Designing a minibinder against a YokE-like PH domain

A protein surface built largely from β-strands poses a mixed chemical problem: a binder must cover nonpolar side chains while finding partners for nearby charges and exposed backbone groups. Here that surface belongs to a YokE-like PH domain-containing protein from Bacillaceae, and the binder is an 85-residue helical miniprotein. All structures and binding effects here are model predictions, so experiments might show something different.

Target sequence: MKAIYSQPYLIVNREIINNEQIYLQSEKYIFLFVDQIITSKDKFNIEEVLDLSYKLLSTNYCLLYLHTNQGIFTYKVESPPDKFIEEFVKLKRTY

Starting binder: NNFAGMSDEEREKLRKAFFEIFDVAQDFYLDKLERGEEMSDDELERAFSQQAPRAYRKLRREFPDPSYLRSSLRNFLRVLREVIQ

Modelled complex:
């Protein structure tokens, strides 16, 4: 099954190498399917994800919020995820 | 949780209540960070009651299980820490 849309998001990991802190940023994806949303950390049936919203924090990143039955899941994204939200809204309107 | 059956207007009001609560949490966290202090869940919940009482009561009513908001806040604050580092 192919994803309807793939939203990139960022994970920051702190590592200590030779007593020095290094912050490593990795790109991961939130995949939208007809029946589910899958991230590198979590999996949701589409009916569990009730709303998407975001807050712009700077010109370089936003916080994307997945409002679910399990809680709000927060993801760092590099720009407003308008297309992801648009595709999610279209999907929810089709029953 | 009963997101199912909410109107668009009800969902928007709920979204705004979360934004208010997250704003309070962000300000409180940044203040603690600036002072070199640790933040407790009790202090944070007290800040909600004092600074955004209507939003907090709304979220408590809609999500009576306290773990819902607590886990949401932990996820938010963890990512916020990543952003400001």
């Amino acid at each position: 099954m192919k994803a309807i849309y793939s939203q990139p998001y960022l994970i920051v990991n702190r590592e200590i190498i030779n007593n020095e802190q290094i912050y490593l940023q990795s790109e991961k994806y939130i995949f939208l399917f007809v029946d589910q949303i899958i991230t590198s950390k979590d999996k949701f049936n589409i009916e569990e994800v009730l709303d998407l919203s975001y807050k712009l924090l700077s010109t370089n990143y936003c916080l994307l919020y997945l409002h679910t039955n399990q809680g709000i899941f927060t993801y760092k994204v590099e720009s407003p995820p308008d297309k992801f939200i648009e595709e999610f809204v279209k999907l929810k309107r089709t029953y | 949780n009963n997101f199912a059956g909410m109107s668009d207007e009800e969902r928007e009001k709920l979204r705004k209540a979360f934004f208010e609560i997250f704003d309070v949490a962000q300000d409180f966290y940044l203040d603690k960070l600036e002072r070199g202090e640790e933040m407790s869940d009790d202090e944070l919940e007290r800040a909600f009651s004092q600074q955004a009482p209507r939003a907090y009561r709304k979220l408590r009513r809609e999500f009576p299980d306290p773990s819902y908001l607590r886990s949401s806040l932990r996820n938010f604050l963890r990512v916020l820490r990543e952003v400001i580092q």

The binder engages mainly through helices 1 and 4. Its F18, F19, F22 and F76 cover a patch that includes target L63, Y65 and I72, while its R15 and D23 form salt bridges with target D51 and K55. Binder Y68, S72 and N75 hydrogen-bond to the target's backbone. Each variant is made from, and compared with, the best design so far, called the reference.

1. V79Q sends predicted binding sharply downward. Binder V79, on helix 4, rests against target T74 and K76, whereas the glutamine variant cannot be placed reliably on the target. A longer, polar side chain probably suits this spot poorly, since burying an amide is costly without hydrogen-bond partners. The starting design remains the reference.

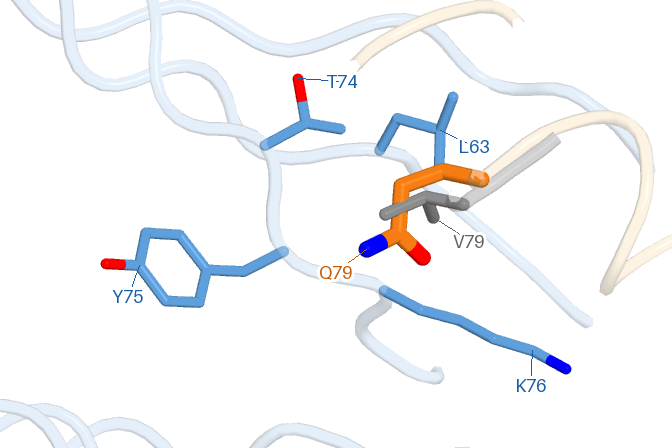
V79Q beside target L63, T74, Y75 and K76, with the old side chain gray, the new one orange and target residues blue. Throughout, dashed lines are the polar contacts of just the one model drawn; the description keeps to bonds found in a majority of the models.

2. The Y68F+V79T+V83M variant is predicted to be a much weaker binder than the reference. These helix 4 edits remove the hydroxyl near target T68, add one beside target T74 and lengthen the side chain touching target Y61 and K76. No dependable binding arrangement emerges, and the three effects cannot be separated.

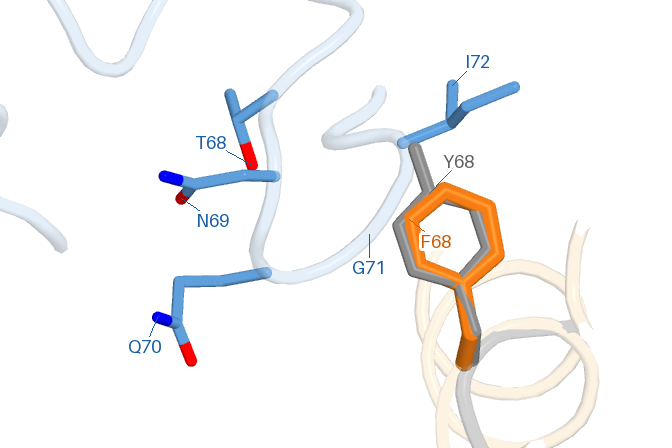
Y68F beside target T68, N69, Q70, G71 and I72.

3. With F3W+F19Y+S72A, predicted binding deteriorates severely. In the reference, the binder's loop residue F3 lies against target L50 and H67, its F19 meets target S53 and Y65, and its S72 hydrogen-bonds to the backbone of target I72. The variant's position is uncertain; either the larger rings or the missing serine hydroxyl could be responsible.

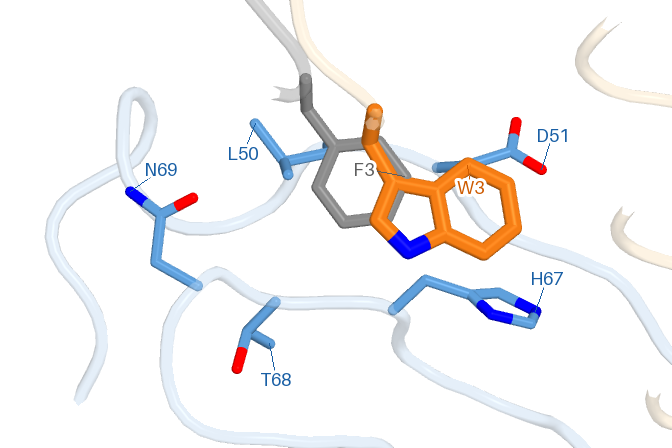
F3W near target L50, D51, H67, T68 and N69.

4. For F18Y+S72V+V79T, the prediction is, in short, much worse. Binder F18 and S72 both touch target I72, and V79 lies further along that strand. The edits add hydroxyls at two nonpolar contacts and remove one that can bond to backbone. This plausibly mismatches the surface, though the model offers no trustworthy complex to check.

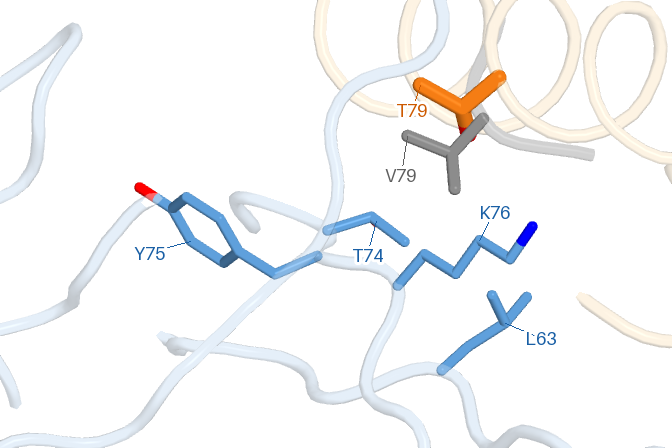
V79T, laid onto the reference pose, near target L63, T74, Y75 and K76.

5. Computationally, F76V+R78Y+V83Y binds less favorably than the reference. Binder F76 covers target L63 and Y65, but the smaller valine only grazes target Y65 and T74. Binder Y78 removes a positive charge near target K41 yet makes no lasting contact, and Y83 keeps target Y61 while trading K76 for L57. Lost nonpolar coverage may outweigh any relief of charge repulsion.

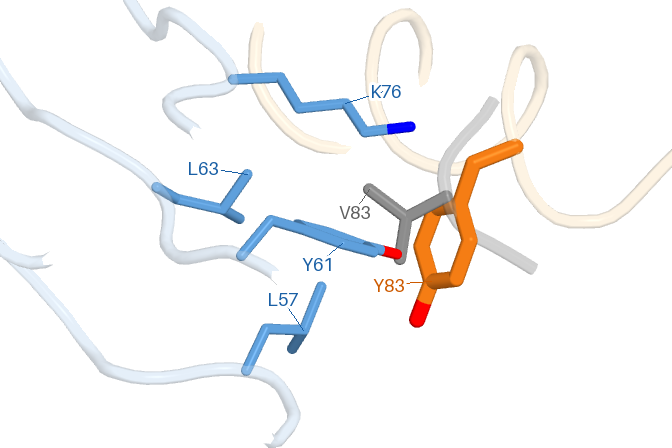
V83Y among target L57, Y61, L63 and K76.

6. Next to the reference, F22I+V79N+V83Q is expected to bind far worse. Binder F22, on helix 1, loses the ring that spans target Y65 and I72, while both helix 4 valines become amides. The docking is unresolved, but the result fits the earlier hint that position 79 tolerates polarity poorly.

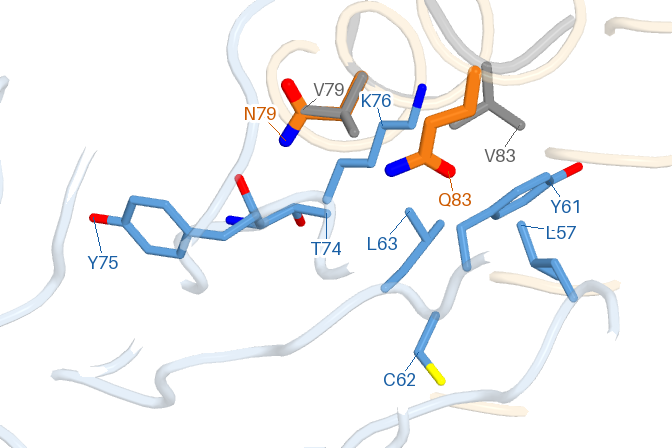
V83Q and V79N, laid onto the reference pose, near target L57, Y61, C62, L63, T74, Y75 and K76.

7. V83I moves predicted binding upward. Near the end of helix 4, isoleucine touches the same target residues as valine, Y61 and K76, while binder V79 gives up its contact with K76. No new partner explains the gain, but the extra carbon may fit more snugly between the tyrosine ring and the lysine's hydrocarbon stem. This variant becomes the reference.

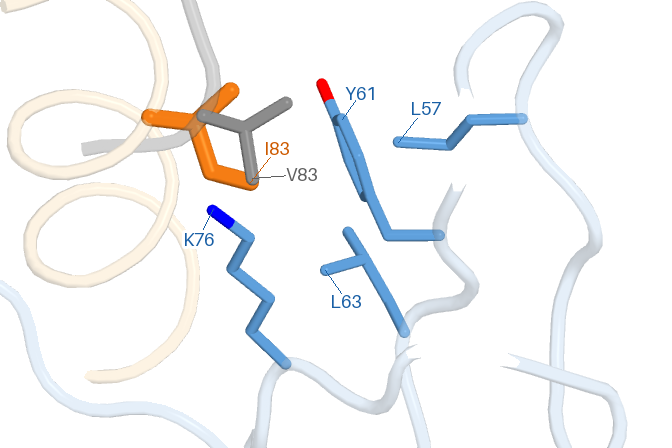
V83I among target L57, Y61, L63 and K76.

8. The F3L+R11N+R15L variant is modelled as a much weaker binder than the new reference. Binder F3 touches target L50, R11 leans on target D51, and R15 forms a salt bridge with that aspartate. The variant finds no convincing placement. Removing both positive charges beside D51 is a likely cost, though the lost ring may also matter.

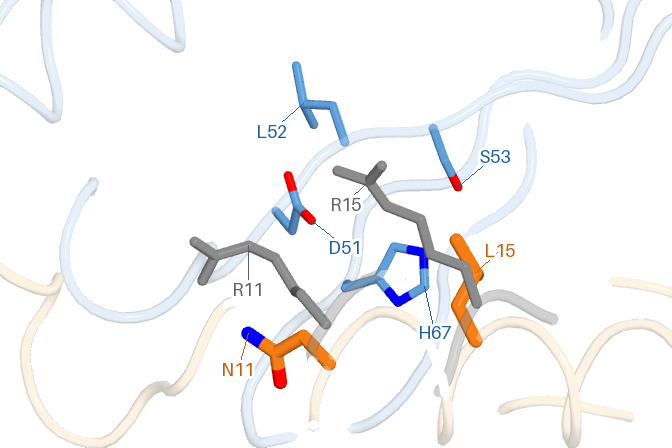
R15L and R11N near target D51, L52, S53 and H67.

9. With F22K+V79T+Q85E, predicted binding falls steeply. The edits introduce a positive charge where the binder covers target Y65 and I72, a hydroxyl beside target T74, and a negative charge at the tail near target Y23. The new contacts cannot be read reliably, but burying lysine on a nonpolar patch would be expensive.

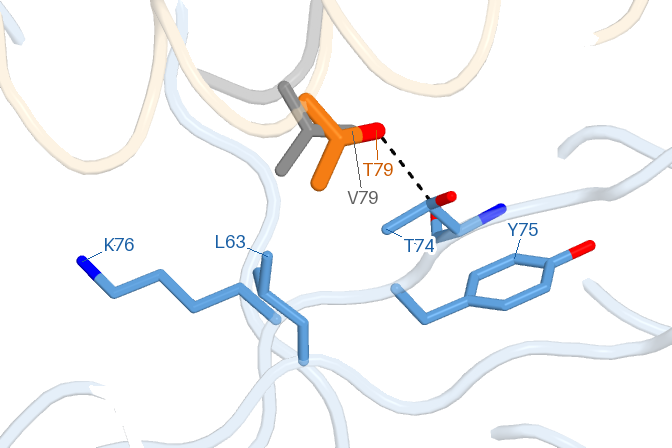
V79T near target L63, T74, Y75 and K76.

10. The computed verdict on F3E+F22I+S72Y is much worse. The binder loses rings against target L50 and the Y65/I72 patch, and gains one where serine bonds to the target's backbone. Crowding at that close approach is possible, although no well-defined complex is available to confirm it.

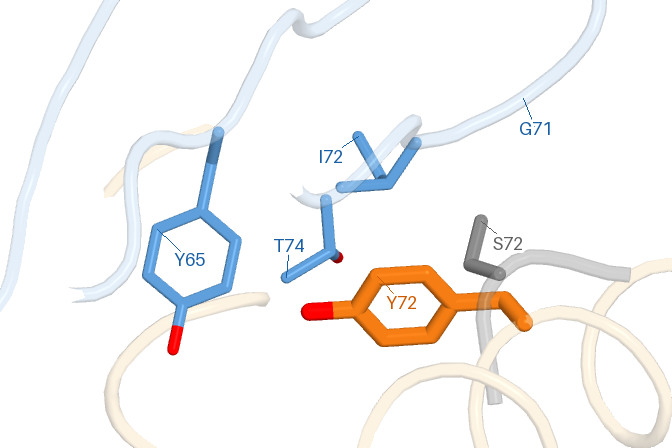
S72Y near target Y65, G71, I72 and T74.

11. In the model, Y68R+V79T+I83D compares very unfavorably with the reference. Charges replace the binder's tyrosine along the target's T68–G71 turn and its isoleucine against target Y61 and K76, while threonine again faces target T74. Aspartate might in principle pair with the lysine, but no credible arrangement appears.

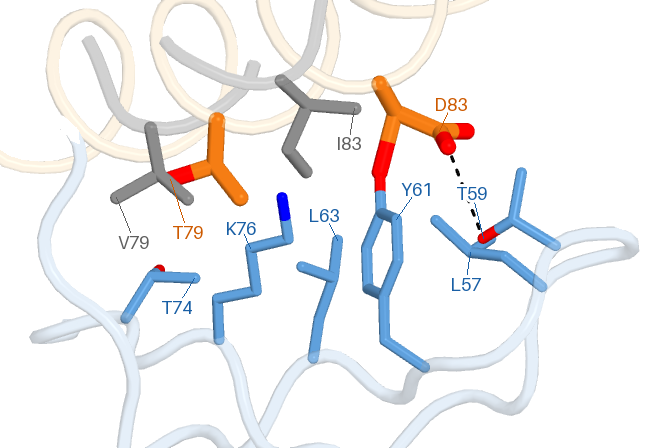
I83D and V79T near target L57, T59, Y61, L63, T74 and K76.

12. Beside the reference, F22L+F76M+V79G is predicted to bind far worse, and its orientation is unclear. Leucine and methionine stay hydrophobic but lack the flat rings that meet target Y65, I72 and L63. Glycine removes the side chain facing target T74 and may loosen helix 4. Shape probably matters here as well as hydrophobicity.

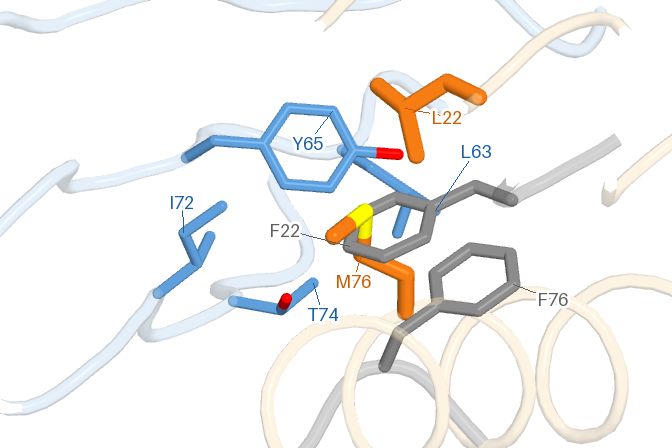
F76M and F22L near target L63, Y65, I72 and T74.

13. F76N+E82K+I83L takes predicted binding a long way down. Binder N76 only brushes target L63, Y65 and T74, and L83 keeps target K76 but loses Y61. Binder K82 retains the contact with target V12 and adds a hydrogen bond to its backbone. That bond apparently cannot make up for the thinner nonpolar contact.

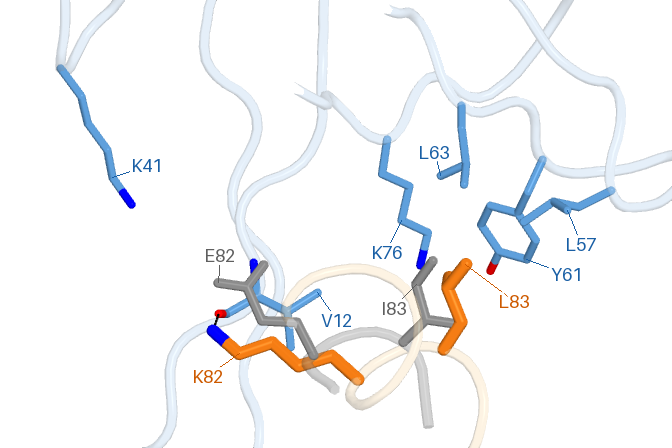
I83L and E82K near target V12, K41, L57, Y61, L63 and K76.

14. The F19L+S72E+I83V variant is expected to be a far weaker binder than the reference. It reverses the earlier isoleucine edit, removes a ring from target Y65 and puts a carboxylate beside the backbone of target I72. Valine at 83 is compatible with docking in the starting design, so the uncertain placement here more likely involves the other edits.

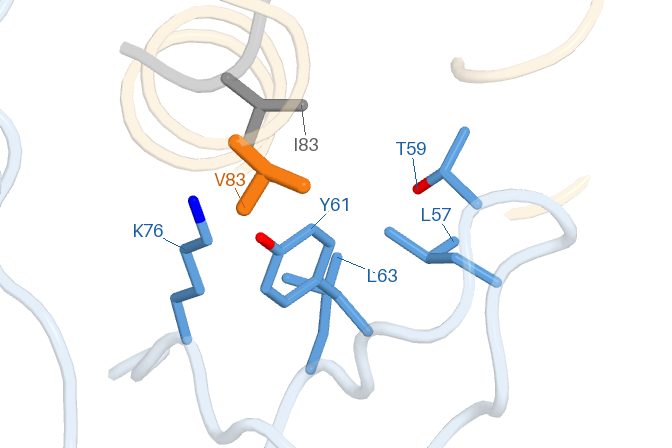
I83V near target L57, T59, Y61, L63 and K76.

15. With F22L+V79P+E82R, modelled binding deteriorates greatly and no clear complex results. The ring over target Y65 and I72 is lost again, and the charge beside target V12 is reversed. Proline, facing target T74, cannot donate a backbone hydrogen bond and may distort helix 4.

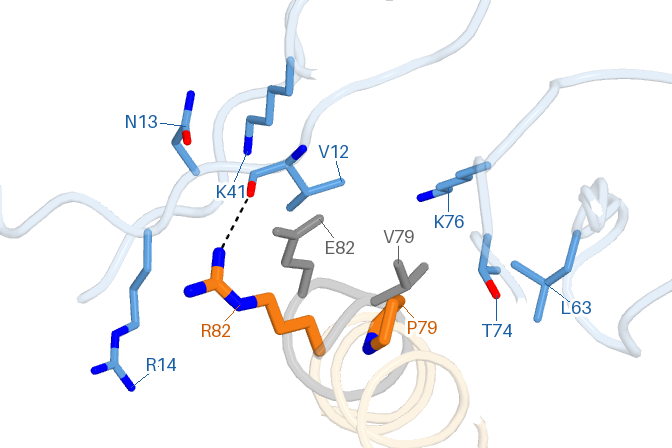
E82R and V79P near target V12, N13, R14, K41, L63, T74 and K76.

16. For Y68F alone, the prediction in a word is worse. The binder's ring still lies along target N69, Q70 and G71, but the hydrogen bond to the backbone of target T68 disappears. Binder N75 also shifts its backbone partner from target I72 to T74. The hydroxyl therefore seems to help anchor helix 4, and tyrosine stays.

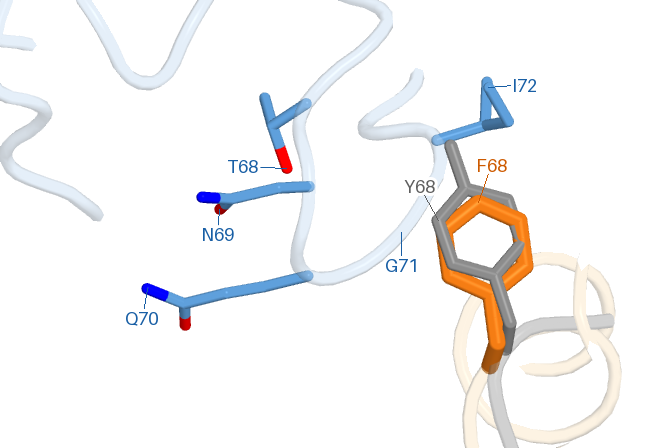
Y68F beside target T68, N69, Q70, G71 and I72.

17. Computationally, F3Y+F48Q+K58L binds more favorably than the reference. Binder Y3 keeps the contact with target L50, adds D51 and H67, and hydrogen-bonds to H67; binder F19 also gains target Y54. Binder positions 48 and 58, on helices 2 and 3, make no persistent target contact before or after. The tyrosine is the most direct explanation, but it is not tested alone and the other edits could act through the fold. All three are carried forward.

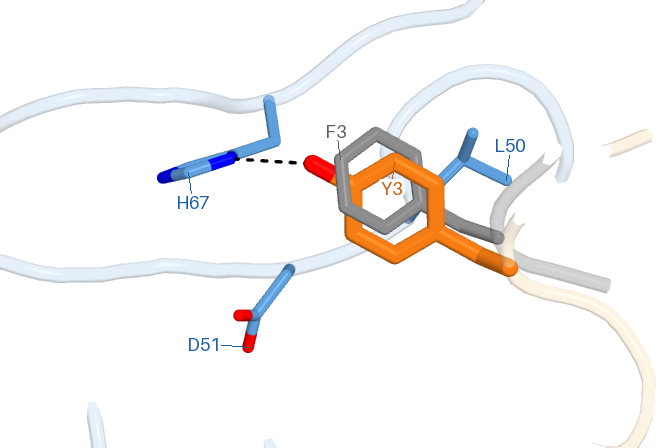
F3Y beside target L50, D51 and H67.

The best design overall carries F3Y+F48Q+K58L+V83I. It is predicted to bind far better than the starting design, with a confidently modelled interface.

Final binder: NNYAGMSDEEREKLRKAFFEIFDVAQDFYLDKLERGEEMSDDELERAQSQQAPRAYRLLRREFPDPSYLRSSLRNFLRVLREIIQ

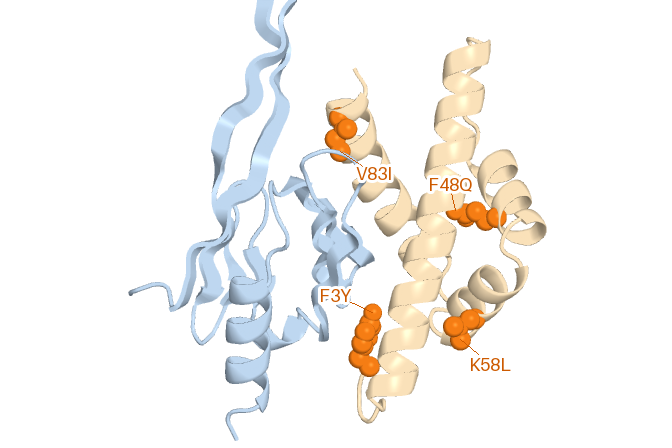
The final complex, with the target pale blue, the binder pale orange and side chains that differ from the start shown as orange spheres.

The predictions favor a nonpolar center bordered by well-placed polar groups. Binder F18, F19, F22 and F76 supply the rings over target L63, Y65 and I72. Along helix 4, the model prefers valine to glutamine at 79, facing target T74, and isoleucine to valine at 83, against target Y61 and K76. Tyrosine at 68 is preferred to phenylalanine, apparently for its bond to the target's backbone.

The best design also keeps a small serine at 72 and asparagine at 75 to bond to that backbone, and R15 and D23 to pair with target D51 and K55. Tyrosine at binder position 3 offers a ring for target L50 and a hydrogen bond to H67. Support for these choices and for the central rings comes from contacts and combined edits, so their individual contributions are uncertain.

On the same evidence, the predictions discourage replacing the central rings with smaller or charged side chains, crowding position 72, stripping the positive charge beside target D51, and putting polar or helix-breaking residues at 79.